Minibinder edits against an Enterococcus sugar phosphate isomerase/epimerase family protein

Target sequence: MTKIFINTIVKEEHLSQREFIQQLSELQLPIAGVEIRRELLSDTVEEREKELLAIAELAKRNNWTMMYSVPESLFLKEQINPAFATWLEELHLLHGVSMKVNTGDVASILSSDSRQLRELIEKTGIKVTIENDQTIENGTFAATKQALENINKSGLPIGYTFDVGNWLVMKESPEKAYQELQQAIDVIHLKNMNEKQQPVLLDEGTVEWTQFIKNQEIIVLEYPMKSSELPKQINRVIEEGN

Starting binder: SRKRELLRAAYRKLQREAAHLMISSHFSMWEDFVRRKLGDFDDDDDDDEELEEKFNALIDEFIDELKALRQ

Predicted starting complex, target first:
Amino acid sequence: MTKIFINTIVKEEHLSQREFIQQLSELQLPIAGVEIRRELLSDTVEEREKELLAIAELAKRNNWTMMYSVPESLFLKEQINPAFATWLEELHLLHGVSMKVNTGDVASILSSDSRQLRELIEKTGIKVTIENDQTIENGTFAATKQALENINKSGLPIGYTFDVGNWLVMKESPEKAYQELQQAIDVIHLKNMNEKQQPVLLDEGTVEWTQFIKNQEIIVLEYPMKSSELPKQINRVIEEGN
Amino acid sequence: SRKRELLRAAYRKLQREAAHLMISSHFSMWEDFVRRKLGDFDDDDDDDEELEEKFNALIDEFIDELKALRQ
């Protein structure tokens, strides 16, 4: 059964992330949950924790599964980002089940002491994923494949978020990438783009997006839209999903 | 360092703007850009507020550079 999540980038510009989550709570949409963005939380530790707890309470009332997007590199040159423990604590406050991070230095996956990282992930039982992003270092097909191979060689229980639109930004083929990587995918970040590489509604873009969801359980809508389009976009994904 | 922490604070503000525009980056790219524009700010005598203003003033220019790289 296809589970649809809404990333908070979907929100209209005038809303804060927390206001948008309250709007979602009122709309009674057929979604499994929400992926929130760390960069849209308060910069101070105290206020950020208050926001996370408030969002978690909304999620509990709506029976939502919560996901966390952290736009920071996990693997720095020859070390694992020491902030990872902080991100895990934040995920715990959210009662979230998964965290997406930026890969960072692909070579450092093999050279970093990964034992503590592995133990933290296994102890918590949460899912951590990397994503093909919009950088040469982490967004080409070759770099993404190498990162996943290095993760496997290191024995790290880190999965993969496949971002459809980022392939287009990087001038890679999302179809070829899906053909090669689909069995590794834990999460789909679904979006479409027009010929000018601007995000558009799913059926207005250049990519035949339905192929990327047919055998995938977790689908995240990650593109801006007017609030009135939310039900239509969700229903289109339901129609094409499992 | 303290000055590097101010650079990170500006990067978080940049990330909020870049997210809205569907553009992504890495901190190292931002740091390299700022050092190209301002030189070695580690030795700068500016107080924290002055340095933060300098970093914030570069956010939109960095985003424009990222857009240009994707052409």

All structures and binding outcomes here are computer predictions, not measurements.

1. The candidate changes the binder's first helix: Q to R at position 15 and H to F at position 20. Q15 packs against target E39 and hydrogen bonds to the backbone of target P71; H20 packs against and hydrogen bonds to target E13. Our model estimates that the pair greatly diminishes binding. No reliable pose emerges. Losing two polar contacts may be responsible, and the starting design remains the parent.

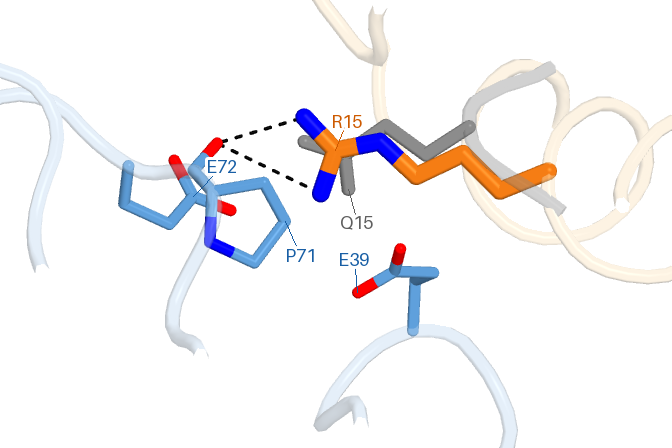
Q to R at position 15 near target E39, P71 and E72, with the old side chain gray, the new one orange and target residues blue. In every panel, a dashed line is a polar contact in that particular model; the text counts only contacts that most of the models share.

2. The edits are I to L at position 23 and Q to L at position 71, both in loops. I23 grazes target Q134, and the backbone of Q71 hydrogen bonds to target K171. In the prediction, these edits seem to hurt binding badly. The binder's placement becomes uncertain. Leucine could still make that backbone bond, so the contacts offer no clear explanation.

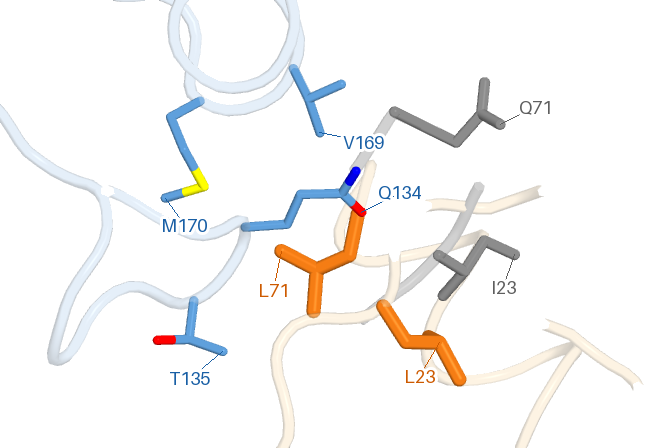
Q to L at position 71 and I to L at position 23, overlaid on the parent's pose near target Q134 and V169.

3. The edits are R to Y at position 4, in the first helix, and L to A at position 69, in the third. Neither old residue touches the target consistently. According to the prediction, the pair makes the binder better at holding the target, and this candidate becomes the parent. Neither new residue makes a steady contact, but binder R8 gains a salt bridge with target E72, while binder A19 stops packing against target E39. The benefit may be indirect, through a shift in how the helices sit.

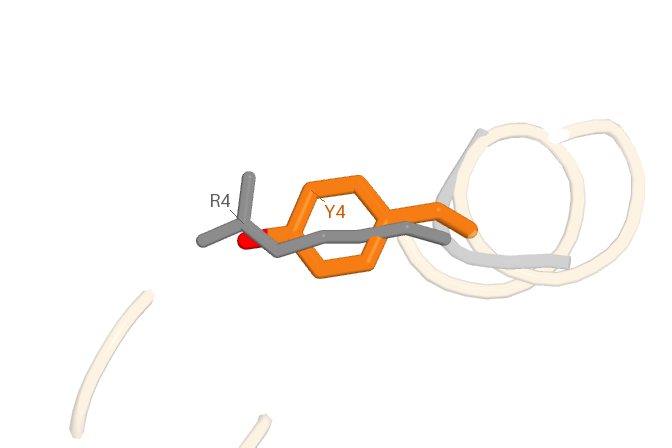
R to Y at position 4, with no target residue near enough to draw.

4. The edits are H to N at loop position 26 and M to N at position 29, in the second helix. H26 hydrogen bonds to target D133 and N138 and packs against T135 and N138; M29 brushes target T135. Carrying both, the binder is predicted to bind far worse than the parent. It finds no dependable pose. Asparagine suits helices poorly and could unsettle position 29, though this pair cannot assign blame.

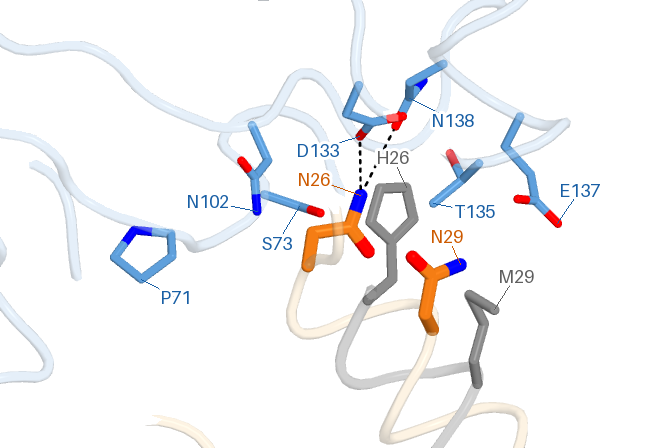
H to N at position 26 and M to N at position 29, near target D133, T135 and N138.

5. The edits are R to K at position 16 and M to N at position 29. R16, in the first helix, packs against target E39 and L40 and forms a salt bridge with D43; M29 lightly touches target T135. With the parent as the baseline, the pair sharply lowers predicted affinity. No pose is trustworthy. Lysine keeps the charge but lacks arginine's broad hydrogen-bonding tip; alternatively, N29 alone could explain the drop.

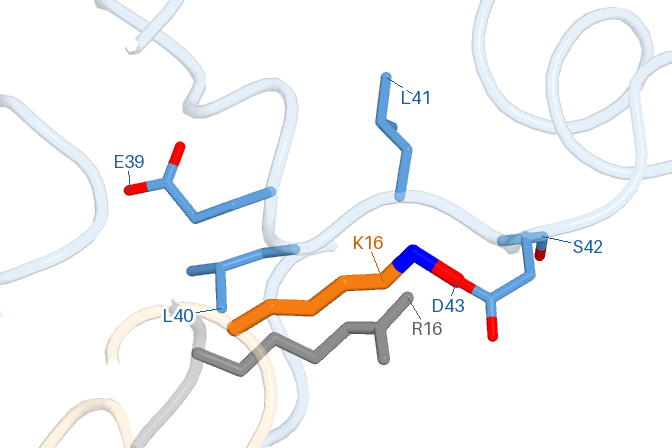
R to K at position 16 near target E39, L40 and D43.

6. The edits are H to Q at position 20 and M to N at position 29. H20 rests against target E13, and M29 skims target T135. Our model estimates that the pair weakens binding greatly. Docking is again uncertain. Three different pairs containing N29 now fare alike, which casts suspicion on replacing this helix-friendly, hydrophobic methionine.

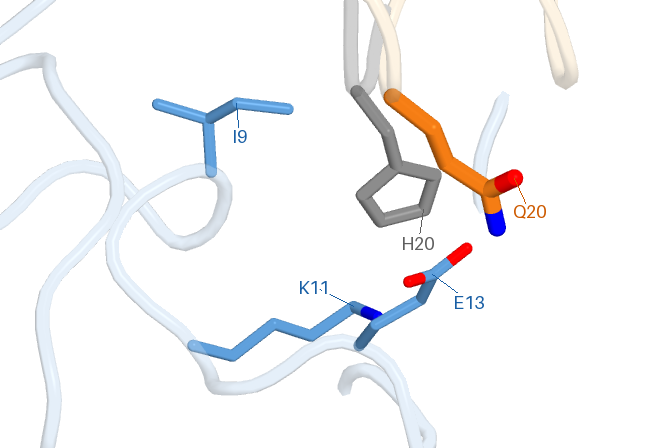
H to Q at position 20 near target I9, K11 and E13.

7. The edits are H to S at position 26 and R to L at position 70, in the third helix. H26 contacts target D133, T135 and N138; R70 hydrogen bonds to target Q134 and packs against V169. The modelled pair seems to hurt binding severely. S26 only grazes target T135, and L70 keeps just the V169 packing. Binder A19 regains target E39, but binder Q71 loses its bond to target K171. Serine is probably too short, and leucine has no polar tip, to replace the lost hydrogen bonds.

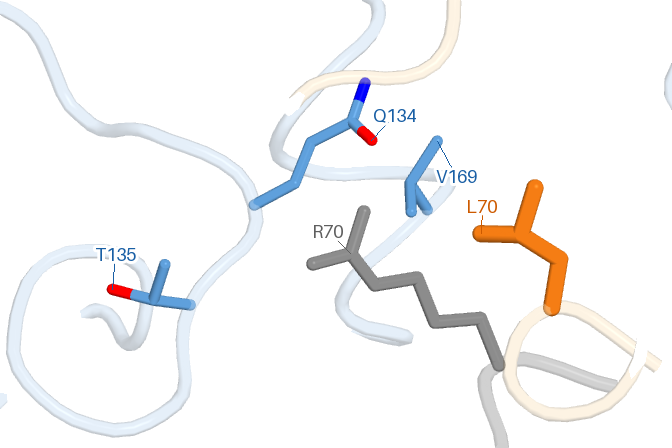
R to L at position 70 near target Q134, T135 and V169.

8. The edits, both in the first helix, are Y to F at position 11 and H to F at position 20. Y11 brushes target E72, and H20 packs against target E13. According to the prediction, the pair makes the binder worse at holding the target. F11 has no lasting contact, while F20 packs against target I9, K11 and L40 instead of E13. Binder Q15 gains packing on target P71, but binder R8 loses its salt bridge with target E72. The added nonpolar contact apparently does not make up for what is lost.

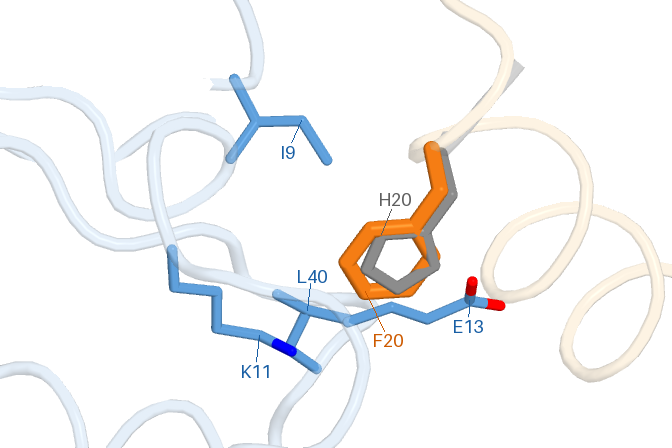
H to F at position 20 among target I9, K11, E13 and L40.

9. The edits are R to K at position 8, in the first helix, and R to Y at position 70. R8 forms a salt bridge with target E72; R70 hydrogen bonds to target Q134 and packs against V169. With these edits, the binder is expected to bind far worse than the parent. K8 makes no steady contact. Y70 bonds to the backbone of target Q134 and packs against Q134 and V169, and binder H26 adds packing on target N102. Shorter lysine may fail to reach E72, or a rigid ring may suit position 70 poorly.

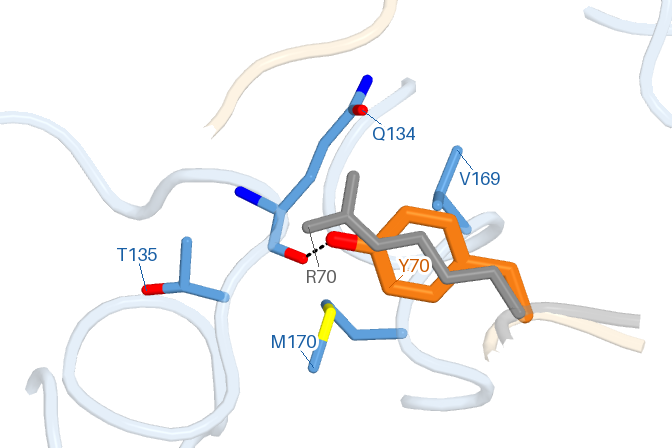
R to Y at position 70 near target Q134, V169 and M170.

10. The edits are Y to F at position 11 and R to S at position 16. Y11 grazes target E72; R16 lies against target E39 and L40 and pairs with D43. Relative to the parent, the edits lower computed affinity steeply. No convincing pose results. Serine has neither the reach nor the charge for this acidic patch, although F11 may also contribute.

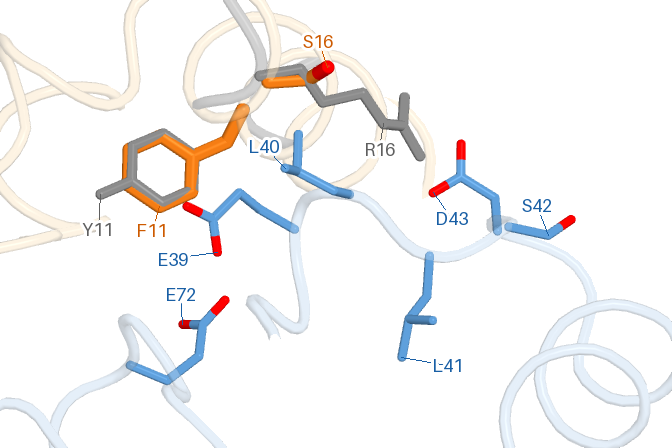
R to S at position 16 and Y to F at position 11, overlaid on the parent's pose near target E39, D43 and E72.

11. The edits are A to K at position 19, in the first helix, and I to L at position 23. A19 lightly touches target I9, R37 and E39, and I23 skims target Q134. Our model estimates that the pair greatly reduces binding. The binder cannot be placed reliably. Lysine may crowd the site and bring positive charge near target R37, but L23 is also a suspect, as in candidate 2.

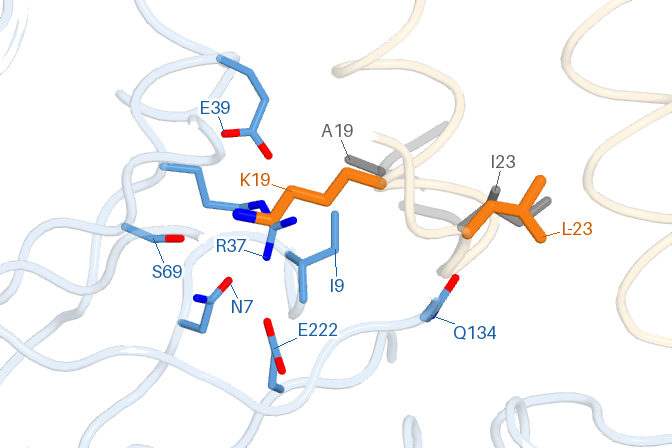
A to K at position 19 and I to L at position 23, overlaid on the parent's pose near target I9, R37, E39 and Q134.

12. The edits are A to L at position 19 and I to K at position 23. A19 sits just against target I9, R37 and E39, and I23 against target Q134. These edits seem very harmful to predicted binding. The pose is unresolved. Position 19 may have room only for a small residue, or isoleucine's branched shape may support the loop; these candidates cannot separate the two ideas.

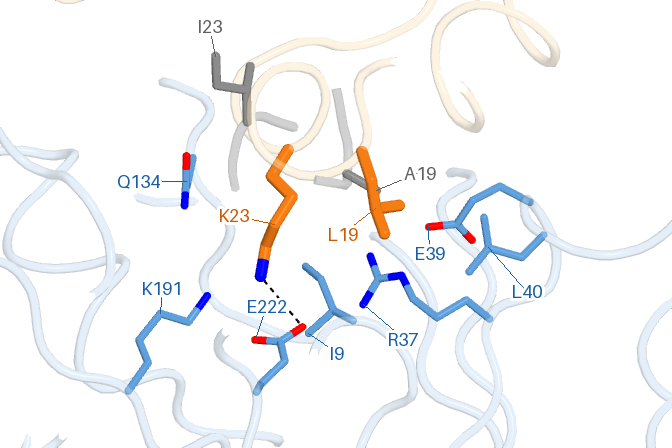
A to L at position 19 and I to K at position 23, near target I9, R37, E39 and Q134.

13. The edits are Y to N at position 11 and Q to E at position 15. Y11 brushes target E72; Q15 packs against target E39 and bonds to the P71 backbone. According to the prediction, the pair leaves the binder far worse at holding the target. No firm pose appears. Glutamate lacks glutamine's hydrogen-bond donor and puts negative charge beside target E39, a plausible cause alongside losing the tyrosine ring.

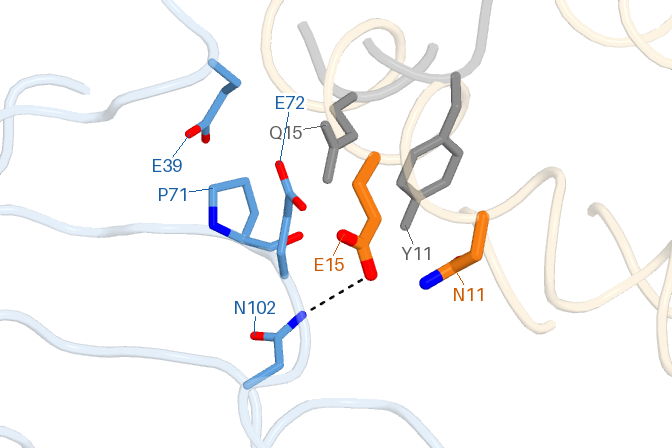
Q to E at position 15 and Y to N at position 11, near target E39, P71 and E72.

14. The edits are Q to M at position 15 and H to V at position 20. Q15 contacts target E39 and P71, and H20 leans on target E13. Carrying this pair, the modelled binder binds much worse than the parent. Its position is uncertain. Methionine cannot donate the hydrogen bond to P71, and valine is short and less suited to a helix, so either could matter.

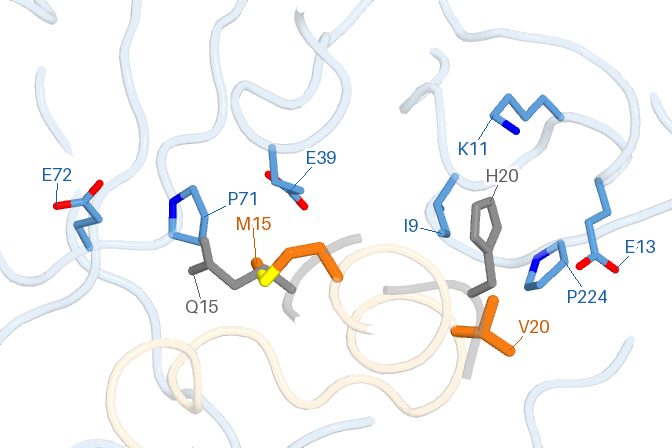
Q to M at position 15 and H to V at position 20, near target E13, E39 and P71.

15. The edits are H to N at position 26 and E to R at position 53, in the third helix. H26 bonds to target D133 and N138 and packs against T135 and N138; E53 has no steady target contact. With the parent as the baseline, the pair raises predicted affinity, and this candidate becomes the parent. N26 packs against target T135 and hydrogen bonds to E137, while R53 makes no lasting contact. Binder M22 adds packing on target Y223, and binder S24 gains a hydrogen bond to target Q134. The compact amide may let the loop settle closer, though R53 could help indirectly. This also points toward N29 as the problem in candidate 4.

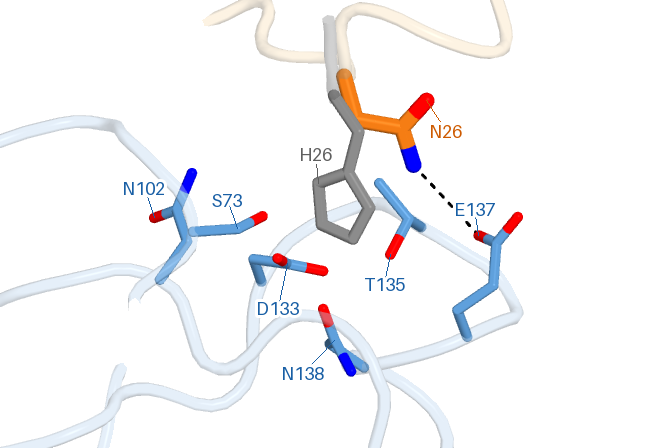
H to N at position 26 near target T135, E137 and N138.

16. The edits are S to R at loop position 24 and R to K at position 70. S24 bonds to target Q134 through both backbone and side chain; R70 bonds to Q134's backbone and side chain and packs against target V169. Our model estimates that the pair diminishes binding greatly. R24 keeps the backbone bond, packs against target Q134 and forms a salt bridge with E131, but lies near positively charged R37 and K100. K70 keeps V169 and only the bond to Q134's backbone. Binder M22 loses target Y223, and binder N26 its packing on target T135. Repulsion and fewer hydrogen bonds probably outweigh the new bridge.

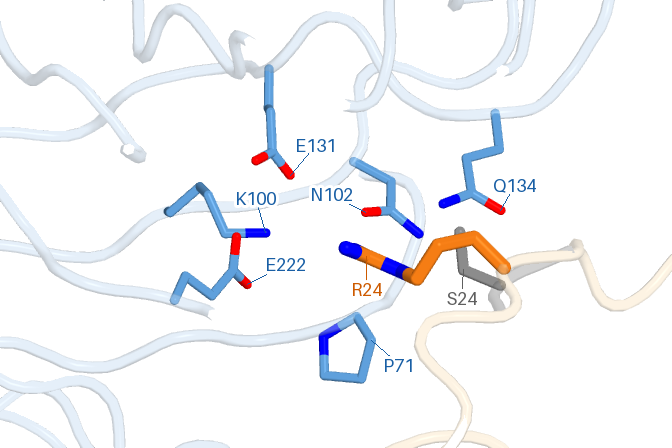
S to R at position 24 near target K100, E131 and Q134.

17. The edits are H to Y at position 20 and S to R at loop position 25. H20 packs against target E13, and S25 grazes target T135. In the model, the pair seems to hurt binding considerably. Y20 bonds to target K11 and packs against K11 and E13; R25 only skims target Q134 and T135. Binder M22 loses target Y223, and binder S24 and N26 each lose a hydrogen bond, to target Q134 and E137 respectively. The larger side chains may displace the loop.

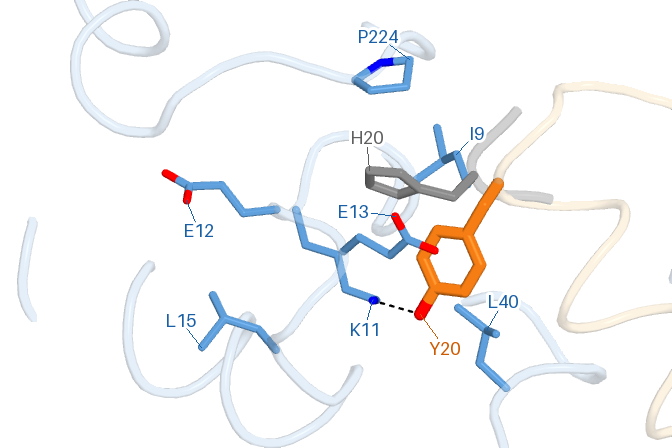
H to Y at position 20 near target I9, K11 and E13.

18. The edits are R to N at position 12, in the first helix, and R to K at position 70. R12 forms a salt bridge with target D43; R70 bonds to target Q134 and packs against V169. According to the prediction, the pair makes the binder much worse at holding the target. N12 merely brushes target D43 and E72, and K70 packs against target Q134 and V169 without hydrogen bonding. Binder N26 loses its hold on target T135 and E137. Both replacements probably lack arginine's reach and multiple donors.

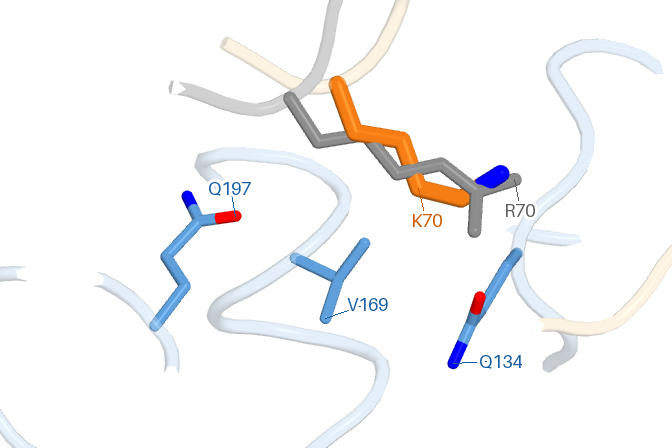
R to K at position 70 near target Q134, V169 and Q197.

The best design is candidate 15, predicted to bind far better than the start, with a confidently modelled interface. It carries R to Y at position 4, H to N at position 26, E to R at position 53 and L to A at position 69.

Final binder: SRKYELLRAAYRKLQREAAHLMISSNFSMWEDFVRRKLGDFDDDDDDDEELERKFNALIDEFIDELKAARQ

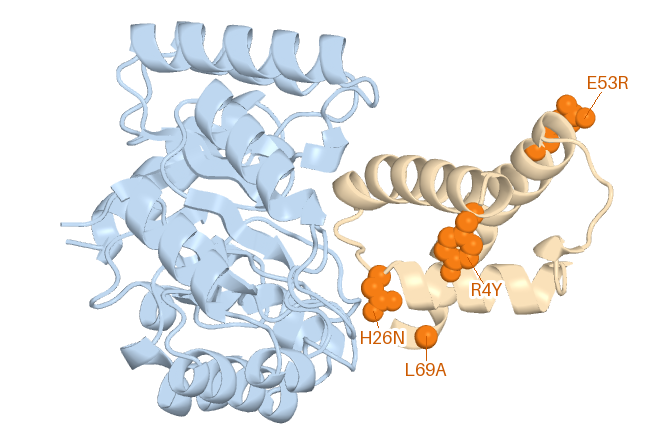
The final complex, with the target pale blue, the binder pale orange and side chains that differ from the start as orange spheres.

Because every candidate pairs two edits, the preferences at single positions are inferences. On the first helix, the predictions favor arginines at 12 and 16 to meet target D43, glutamine at 15 for target E39 and the P71 backbone, a small residue at 19, and histidine at 20 against target E13.

In the loop, binder M22, never edited, packs among target I9, K191, P199, E222, Y223 and P224 and bonds through its backbone to Q134. Around it, the predictions favor isoleucine at 23, serine at 24 to bond with target Q134, a small residue at 25, and asparagine at 26 for target T135 and E137. Methionine at 29 packs against target T135. At the far end, arginine at 70 suits both polar target Q134 and nonpolar V169, while the backbone of binder Q71 bonds to target K171.

The predictions argue against swapping interface arginines even for lysine, enlarging positions 19, 24 or 25, putting asparagine at 29, and placing like charges near target E39, R37 or K100. They favor preserving the polar contacts over adding bulk.